Researcher: The target is an XRE family transcriptional regulator from the Terrabacteria group: MAGKPQAEKAVERFPELGCFAVAVRRIVYEKGMTLDNAIKKSGISKSAWFAGMAGSGGKPSRLPSLASFFAIADGLGITPEELIAAMRKEAEVREKSNGERAENDE

The starting antibody Fv, with heavy (HC) and light (LC) chains each numbered sequentially, is: VH: QVQLVQSGAEVKKPGASVKVSCKASGYYFKTSTMHWVRQAPGQGLEWMGRIRPSKGDTKYAPRLQDRVTMTRDTSTSTVYMELSSLRSEDTAVYYCARDNYQTGGFAYWGQGTTVTVSS VL: DVVMTQSPLSLPVTLGQPASISCKSSQSLVNKKGKNYLNWFQQRPGQSPRRLIYEGSKRSSGVPDRFSGSGSGTDFTLKISRVEAEDVGVYYCMQNFKATQTFGQGTRLEIK

A model of the two together, with the target as the first chain:
Amino acid sequence: MAGKPQAEKAVERFPELGCFAVAVRRIVYEKGMTLDNAIKKSGISKSAWFAGMAGSGGKPSRLPSLASFFAIADGLGITPEELIAAMRKEAEVREKSNGERAENDE
Amino acid sequence: QVQLVQSGAEVKKPGASVKVSCKASGYYFKTSTMHWVRQAPGQGLEWMGRIRPSKGDTKYAPRLQDRVTMTRDTSTSTVYMELSSLRSEDTAVYYCARDNYQTGGFAYWGQGTTVTVSS
Amino acid sequence: DVVMTQSPLSLPVTLGQPASISCKSSQSLVNKKGKNYLNWFQQRPGQSPRRLIYEGSKRSSGVPDRFSGSGSGTDFTLKISRVEAEDVGVYYCMQNFKATQTFGQGTRLEIK
Repeated sequence: MAGKPQAEKAVERFPELGCFAVAVRRIVYEKGMTLDNAIKKSGISKSAWFAGMAGSGGKPSRLPSLASFFAIADGLGITPEELIAAMRKEAEVREKSNGERAENDE
Repeated sequence: QVQLVQSGAEVKKPGASVKVSCKASGYYFKTSTMHWVRQAPGQGLEWMGRIRPSKGDTKYAPRLQDRVTMTRDTSTSTVYMELSSLRSEDTAVYYCARDNYQTGGFAYWGQGTTVTVSS
Repeated sequence: DVVMTQSPLSLPVTLGQPASISCKSSQSLVNKKGKNYLNWFQQRPGQSPRRLIYEGSKRSSGVPDRFSGSGSGTDFTLKISRVEAEDVGVYYCMQNFKATQTFGQGTRLEIK
């Protein structure tokens, strides 16, 4: 996957790509899963799992590879299409509050 | 490529209305707020308002709120700005511009639509 | 509404020399996390505006590194380290802290 400048350019165009980590965490929470079990089911390493998620371990934002994306969806027990839909839902939530958060920023 | 393609130039009489379109492509239409900004000849940029395509809700500049209406059509990924009761001071280039909640305002702009209001 | 005041309004510059544009807001544009809701745009003659800087200091993709933004809260500065002929145009600051967004008056940069 692309480094920090390419990731930023991609998120500029496709805001839902910036919602990958949040969407994953929300699915884990809503399904009552453990993160360890989701990672185990995915068949990829913990290192590969977190490589595409911003802010984890203090590393710069990165995007997952396509292969990792598919594996993570499988680990969550959902289709790649459902993961994209979850990311888009998160992006729509953030879009709806954009101006309000600026005015009411905490 | 993100593209914001606007409708063509308009010439109107005072008291008429104008409706300008902005067709978005190259991204998921519902993820980003669309703004309208105008610029009178030789003047600065004036923010007119915004529409959120996901819900269709709007916020308008106080100076214009009684004359401006913004709408969207999610099936064609198009936003519209209608300005009524036109005056000569409404002569301007009208731009659509895309907001991105993660990277701030207006990274992408339409090409502009010239609206001329003359008596 | 947040009032945005730019200075100078006209800025003649010799090629290769630095340029600096000030933007002051009537109220703070920084949130509790230190994010500044201040943007800079360039408008070349006959073109749509182009974003240069967002969040006060972050350079947009494709913008040359001779452009930099600084400041926080109410006082912001756009700097061009070495002015080139292609930099001719009008520069605007804009706040997106409030839902009602506002621009500065513009600074016209010209080559002497």

Modeller: All structures and binding effects here are predicted by computation rather than measured.

Researcher: What does HC A107→H do in CDR-H3?

Modeller: Predicted binding stays about the same. Histidine keeps alanine's contact with target E12 and adds a hydrogen bond to it, but HC Y108 loses its E12 contact, possibly cancelling the gain. The start remains the running best.

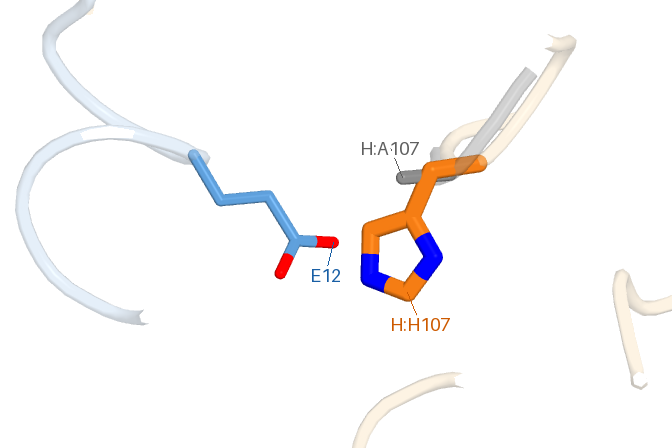
HC A107→H beside target E12, with the old side chain gray, the new one orange and target residues blue. Each close-up shows one of several predicted models, with close polar atoms joined by dashes; the description keeps to bonds found in a majority of the models.

Researcher: And HC Q102→W, in the same loop?

Modeller: It is predicted to strengthen binding and becomes the running best. Glutamine touches target V11 and hydrogen-bonds to the P15 backbone. Tryptophan keeps both and also lies against target P15, G18, G58, K59, P60 and R94. Its broad ring probably fills space that glutamine leaves open.

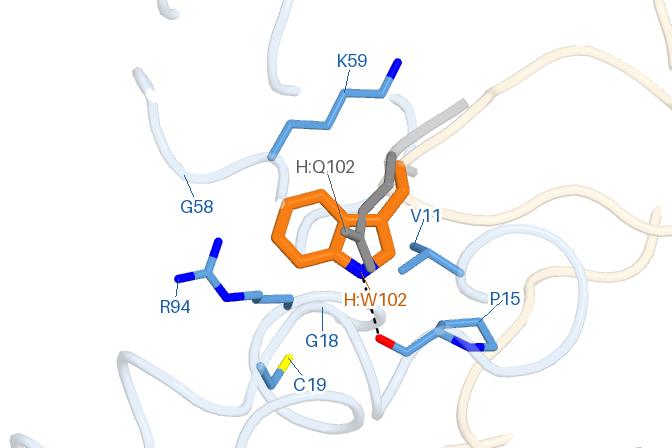
HC Q102→W among target V11, P15, G18, K59 and R94.

Researcher: What about HC K30→V, HC S32→R and LC S61→T together?

Modeller: This variant comes out far behind in the prediction, with no reliable binding arrangement. Beforehand, HC K30 rests on target E92, while both serines only graze the target. Arginine may crowd CDR-H1 near target P15 and E95, but the mutations' effects cannot be separated.

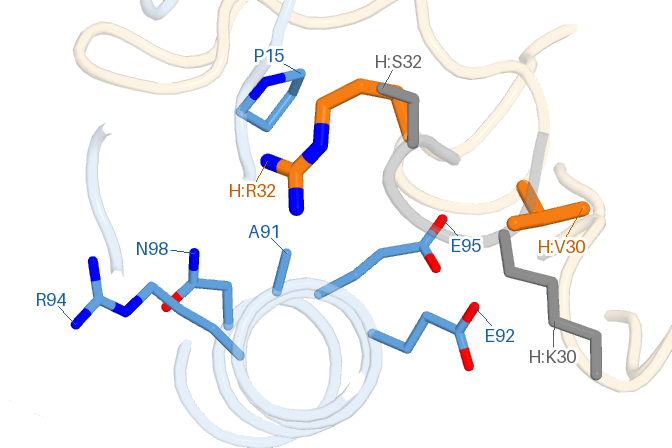
HC S32→R and HC K30→V near target P15, E92 and E95.

Researcher: How does LC A99→L fare in CDR-L3?

Modeller: It comes out level in the prediction and is not kept. A backbone hydrogen bond to target E103 gives way to packing against G99 and E100, while LC K98 gains a salt bridge to target E103. These contacts bring no evident net benefit.

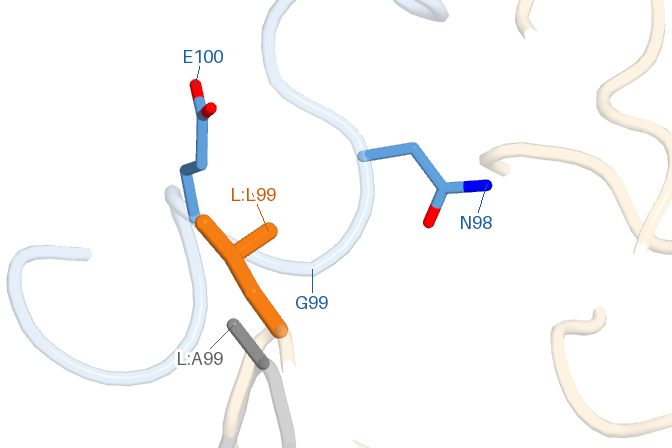
LC A99→L beside target N98, G99 and E100.

Researcher: Suppose HC R52→Y in CDR-H2 is paired with HC G104→R in CDR-H3?

Modeller: The variant is predicted to bind more tightly, and both mutations carry forward. Tyrosine gives up the salt bridge to target E100 and lies along E92, E95 and K96. Where glycine had no stable contact, arginine hydrogen-bonds to target N98 and pairs with D105. Positive charge plausibly suits this acidic tail, though the binder also shifts and neither mutation is isolated.

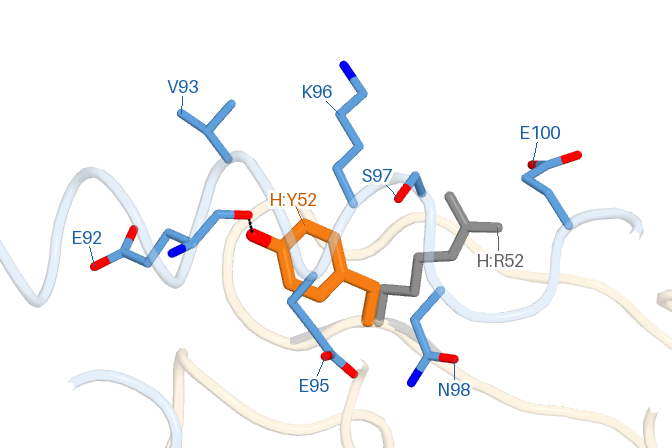
HC R52→Y near target E92, E95, K96 and E100.

Researcher: What happens with HC G26→Y and HC T103→H?

Modeller: They are predicted to weaken binding, so the running best stands. In CDR-H1, tyrosine merely retains glycine's backbone hydrogen bond to target R13. Histidine trades threonine's hydrogen bond to target E12 for one to the E8 backbone. Packing elsewhere on target R13, P15 and E92 is lost, which may outweigh histidine's added contacts.

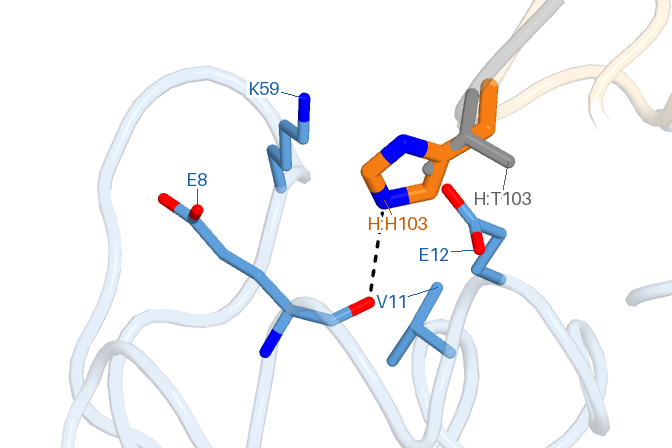
HC T103→H beside target E8, V11 and E12.

Researcher: And HC S32→K, HC R50→D and LC F97→E?

Modeller: That is expected to be a much weaker binder, and its placement is uncertain. LC F97 had rested against target A102 and E103, where glutamate could be repelled. Both HC positions had only marginal contact, yet their new charges could also contribute.

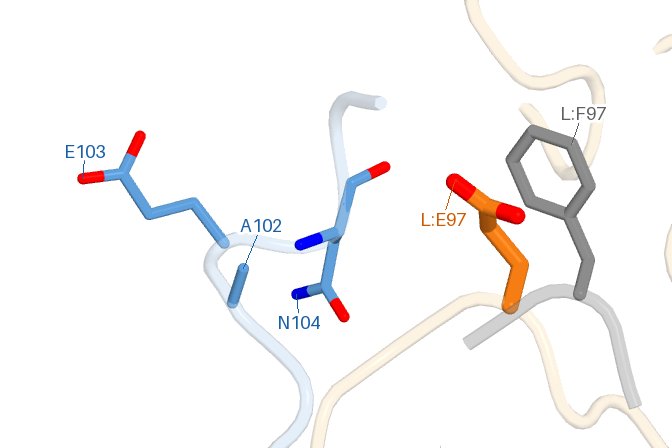
LC F97→E near target A102, E103 and N104.

Researcher: What follows from HC W102→S, LC N31→D and LC A99→R?

Modeller: The variant falls behind in the prediction, and the binder shifts. Serine only brushes target K59, giving up tryptophan's broad packing, a likely cost. LC D31 loses asparagine's hydrogen bond to the target D105 backbone, while LC R99 gains contacts with target R101 and D105.

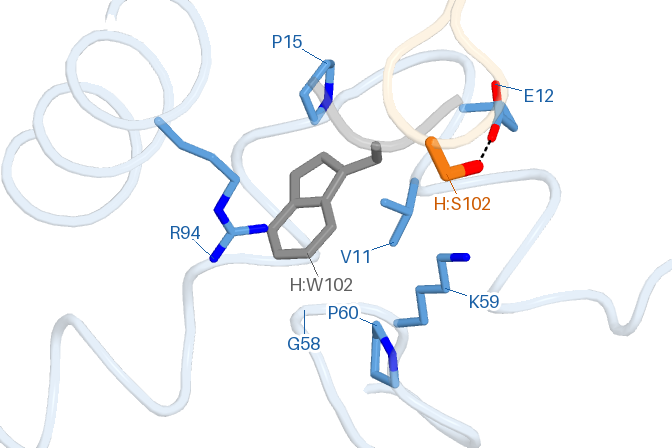
HC W102→S among target V11, P15, K59 and R94.

Researcher: How about tyrosines, HC T33→Y and HC N100→Y?

Modeller: They are predicted to weaken binding greatly, leaving no dependable model of the complex. Threonine had hydrogen-bonded to target E95, and asparagine to the E12 backbone while touching P15. Bulky rings may not fit where these short polar side chains sit.

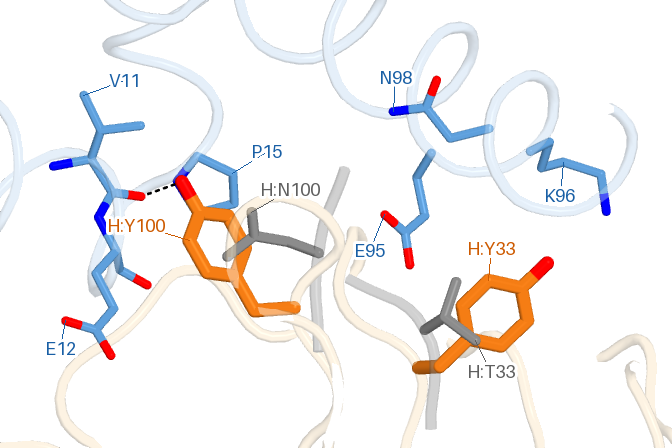
HC N100→Y and HC T33→Y near target E12, P15 and E95.

Researcher: What of HC Y52→R, HC K55→D and LC E55→D?

Modeller: This comes out ahead in the prediction and becomes the running best. The restored arginine hydrogen-bonds to the target backbone at K96 and N98, and both it and HC R50 form salt bridges to target E100. HC D55 only skims target K96, though its charge may suit that neighbour. LC D55 has no stable contact. No single mutation can take the credit.

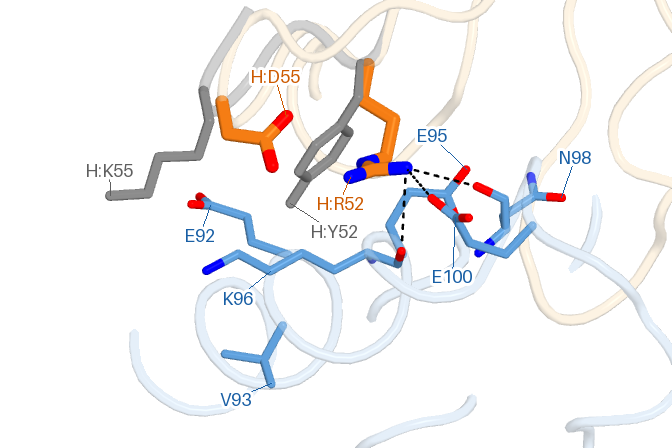
HC Y52→R and HC K55→D near target E95, K96, N98 and E100.

Researcher: And HC Y101→L with HC R104→H?

Modeller: That variant is predicted to bind more weakly. Leucine touches more of the target but lacks the backbone hydrogen bond that tyrosine made to target E95. Histidine loses arginine's contact with target N98 and salt bridge to D105. The binder shifts and CDR-H2 loses polar contacts too, so the cost may be shared.

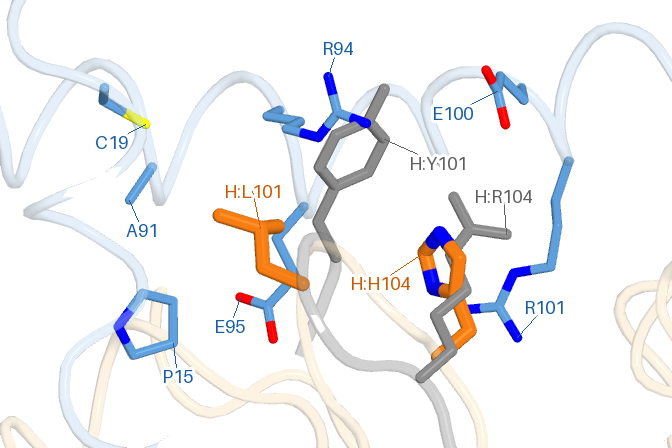
HC Y101→L and HC R104→H near target P15, R94, E95 and R101.

Researcher: What does HC W102→Q do alone?

Modeller: It comes out behind in the prediction, so tryptophan stays. Glutamine keeps target V11 and P15, including the backbone hydrogen bond, but no longer reaches G18, C19, G58, K59, P60 or R94. This points to packing as tryptophan's advantage.

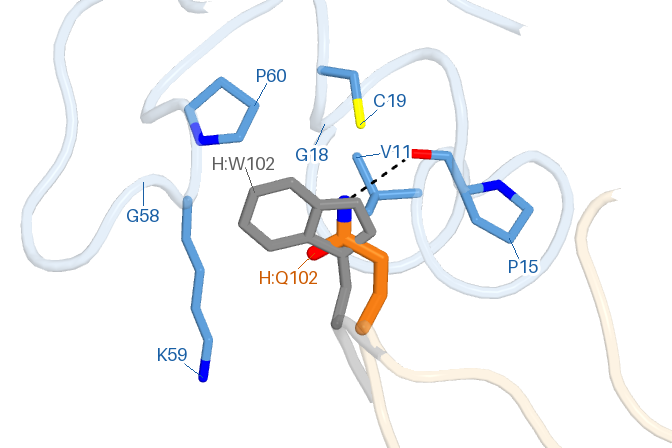
HC W102→Q among target V11, P15, G18, C19 and P60.

Researcher: How do HC Y27→Q, HC Y101→W and LC K33→Y fare?

Modeller: Much weaker binding is predicted, with no trustworthy placement. Previously, HC Y27 grazed target R13 and F14, HC Y101 lay against target R94, and LC K33 held target E106. Crowding by tryptophan or losing positive charge beside the tail might be responsible.

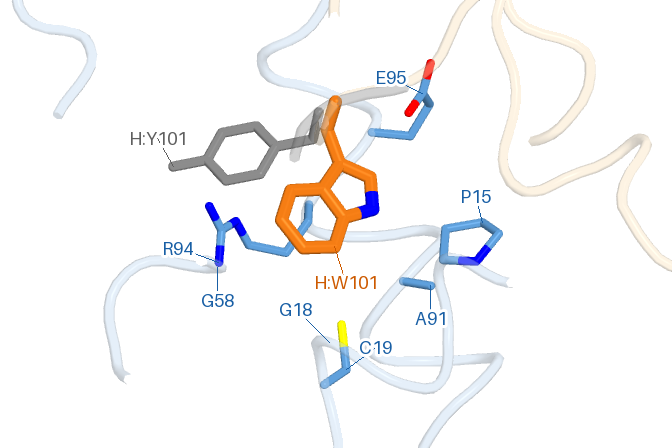
HC Y101→W near target P15, A91, R94 and E95.

Researcher: And HC R52→H by itself?

Modeller: Predicted binding is essentially unchanged, and arginine stays. Histidine preserves the hydrogen bonds to the target backbone at K96 and N98 without the salt bridge to E100. That bridge seems dispensable, perhaps because HC R50 also supplies one.

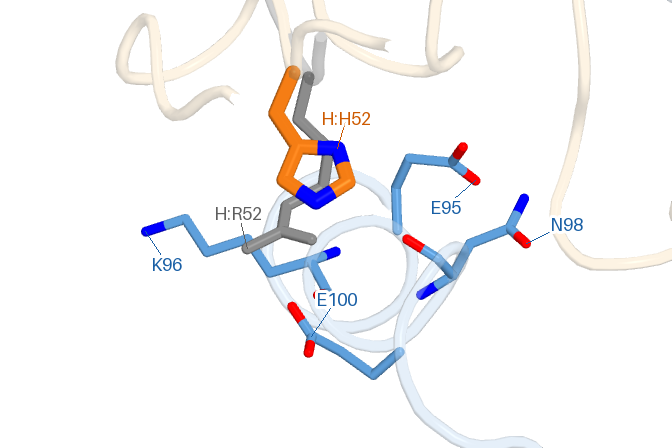
HC R52→H beside target K96, N98 and E100.

Researcher: What about HC D55→K, HC Y101→F and HC R104→G?

Modeller: The variant comes out far behind in the prediction. Lysine, like aspartate, hardly contacts target K96, but brings a like charge. Phenylalanine packs more widely without the backbone hydrogen bond to target E95. Glycine abandons target N98 and D105, a plausible cost, although the contacts do not fully explain so large a drop.

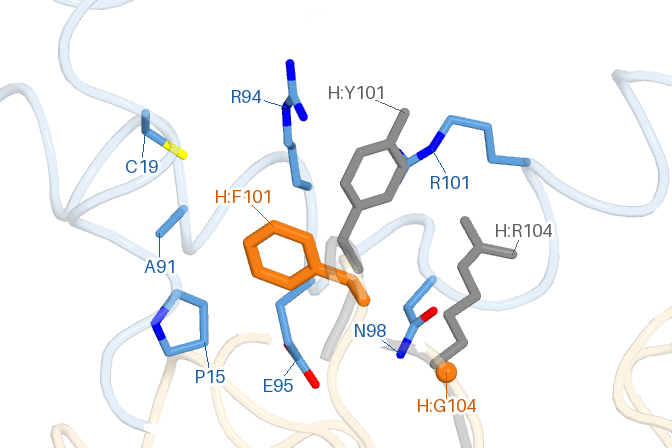
HC Y101→F and HC R104→G near target R94, E95, N98 and R101.

Researcher: Which design is best overall?

Modeller: The one carrying HC K55→D, HC Q102→W, HC G104→R and LC E55→D. Its interface is confidently modelled, and it is expected to be a much stronger binder than the start: VH: QVQLVQSGAEVKKPGASVKVSCKASGYYFKTSTMHWVRQAPGQGLEWMGRIRPSDGDTKYAPRLQDRVTMTRDTSTSTVYMELSSLRSEDTAVYYCARDNYWTRGFAYWGQGTTVTVSS VL: DVVMTQSPLSLPVTLGQPASISCKSSQSLVNKKGKNYLNWFQQRPGQSPRRLIYDGSKRSSGVPDRFSGSGSGTDFTLKISRVEAEDVGVYYCMQNFKATQTFGQGTRLEIK

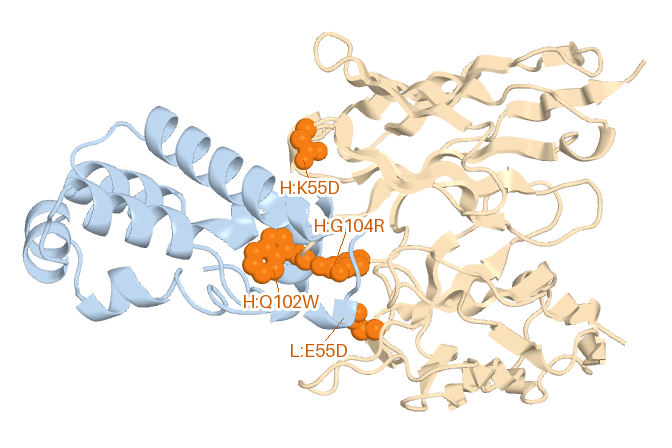
The whole final complex, with the target pale blue, the binder pale orange and side chains differing from the start as orange spheres.

Researcher: What does this target want from a binder?

Modeller: The predictions most clearly favor a large aromatic side chain, tryptophan, at HC 102, covering the target patch around P15, G18, P60 and R94. They also appear to favor positive charge facing the acidic tail, especially HC R104 against target D105, though that evidence comes from combined mutations. HC R50, LC K98 and LC K33 meet target E100, E103 and E106, respectively. At HC 52, arginine and histidine serve about equally, both hydrogen-bonding to the target backbone.

More tentatively, the predictions favor keeping small polar residues at HC 32, 33, 100 and 103, tyrosine at HC 101 and phenylalanine at LC 97. They disfavor shrinking HC 102, and combinations that enlarge those small residues or remove positive charge near the tail. Extra contacts at HC 107 or LC 99 bring no predicted gain.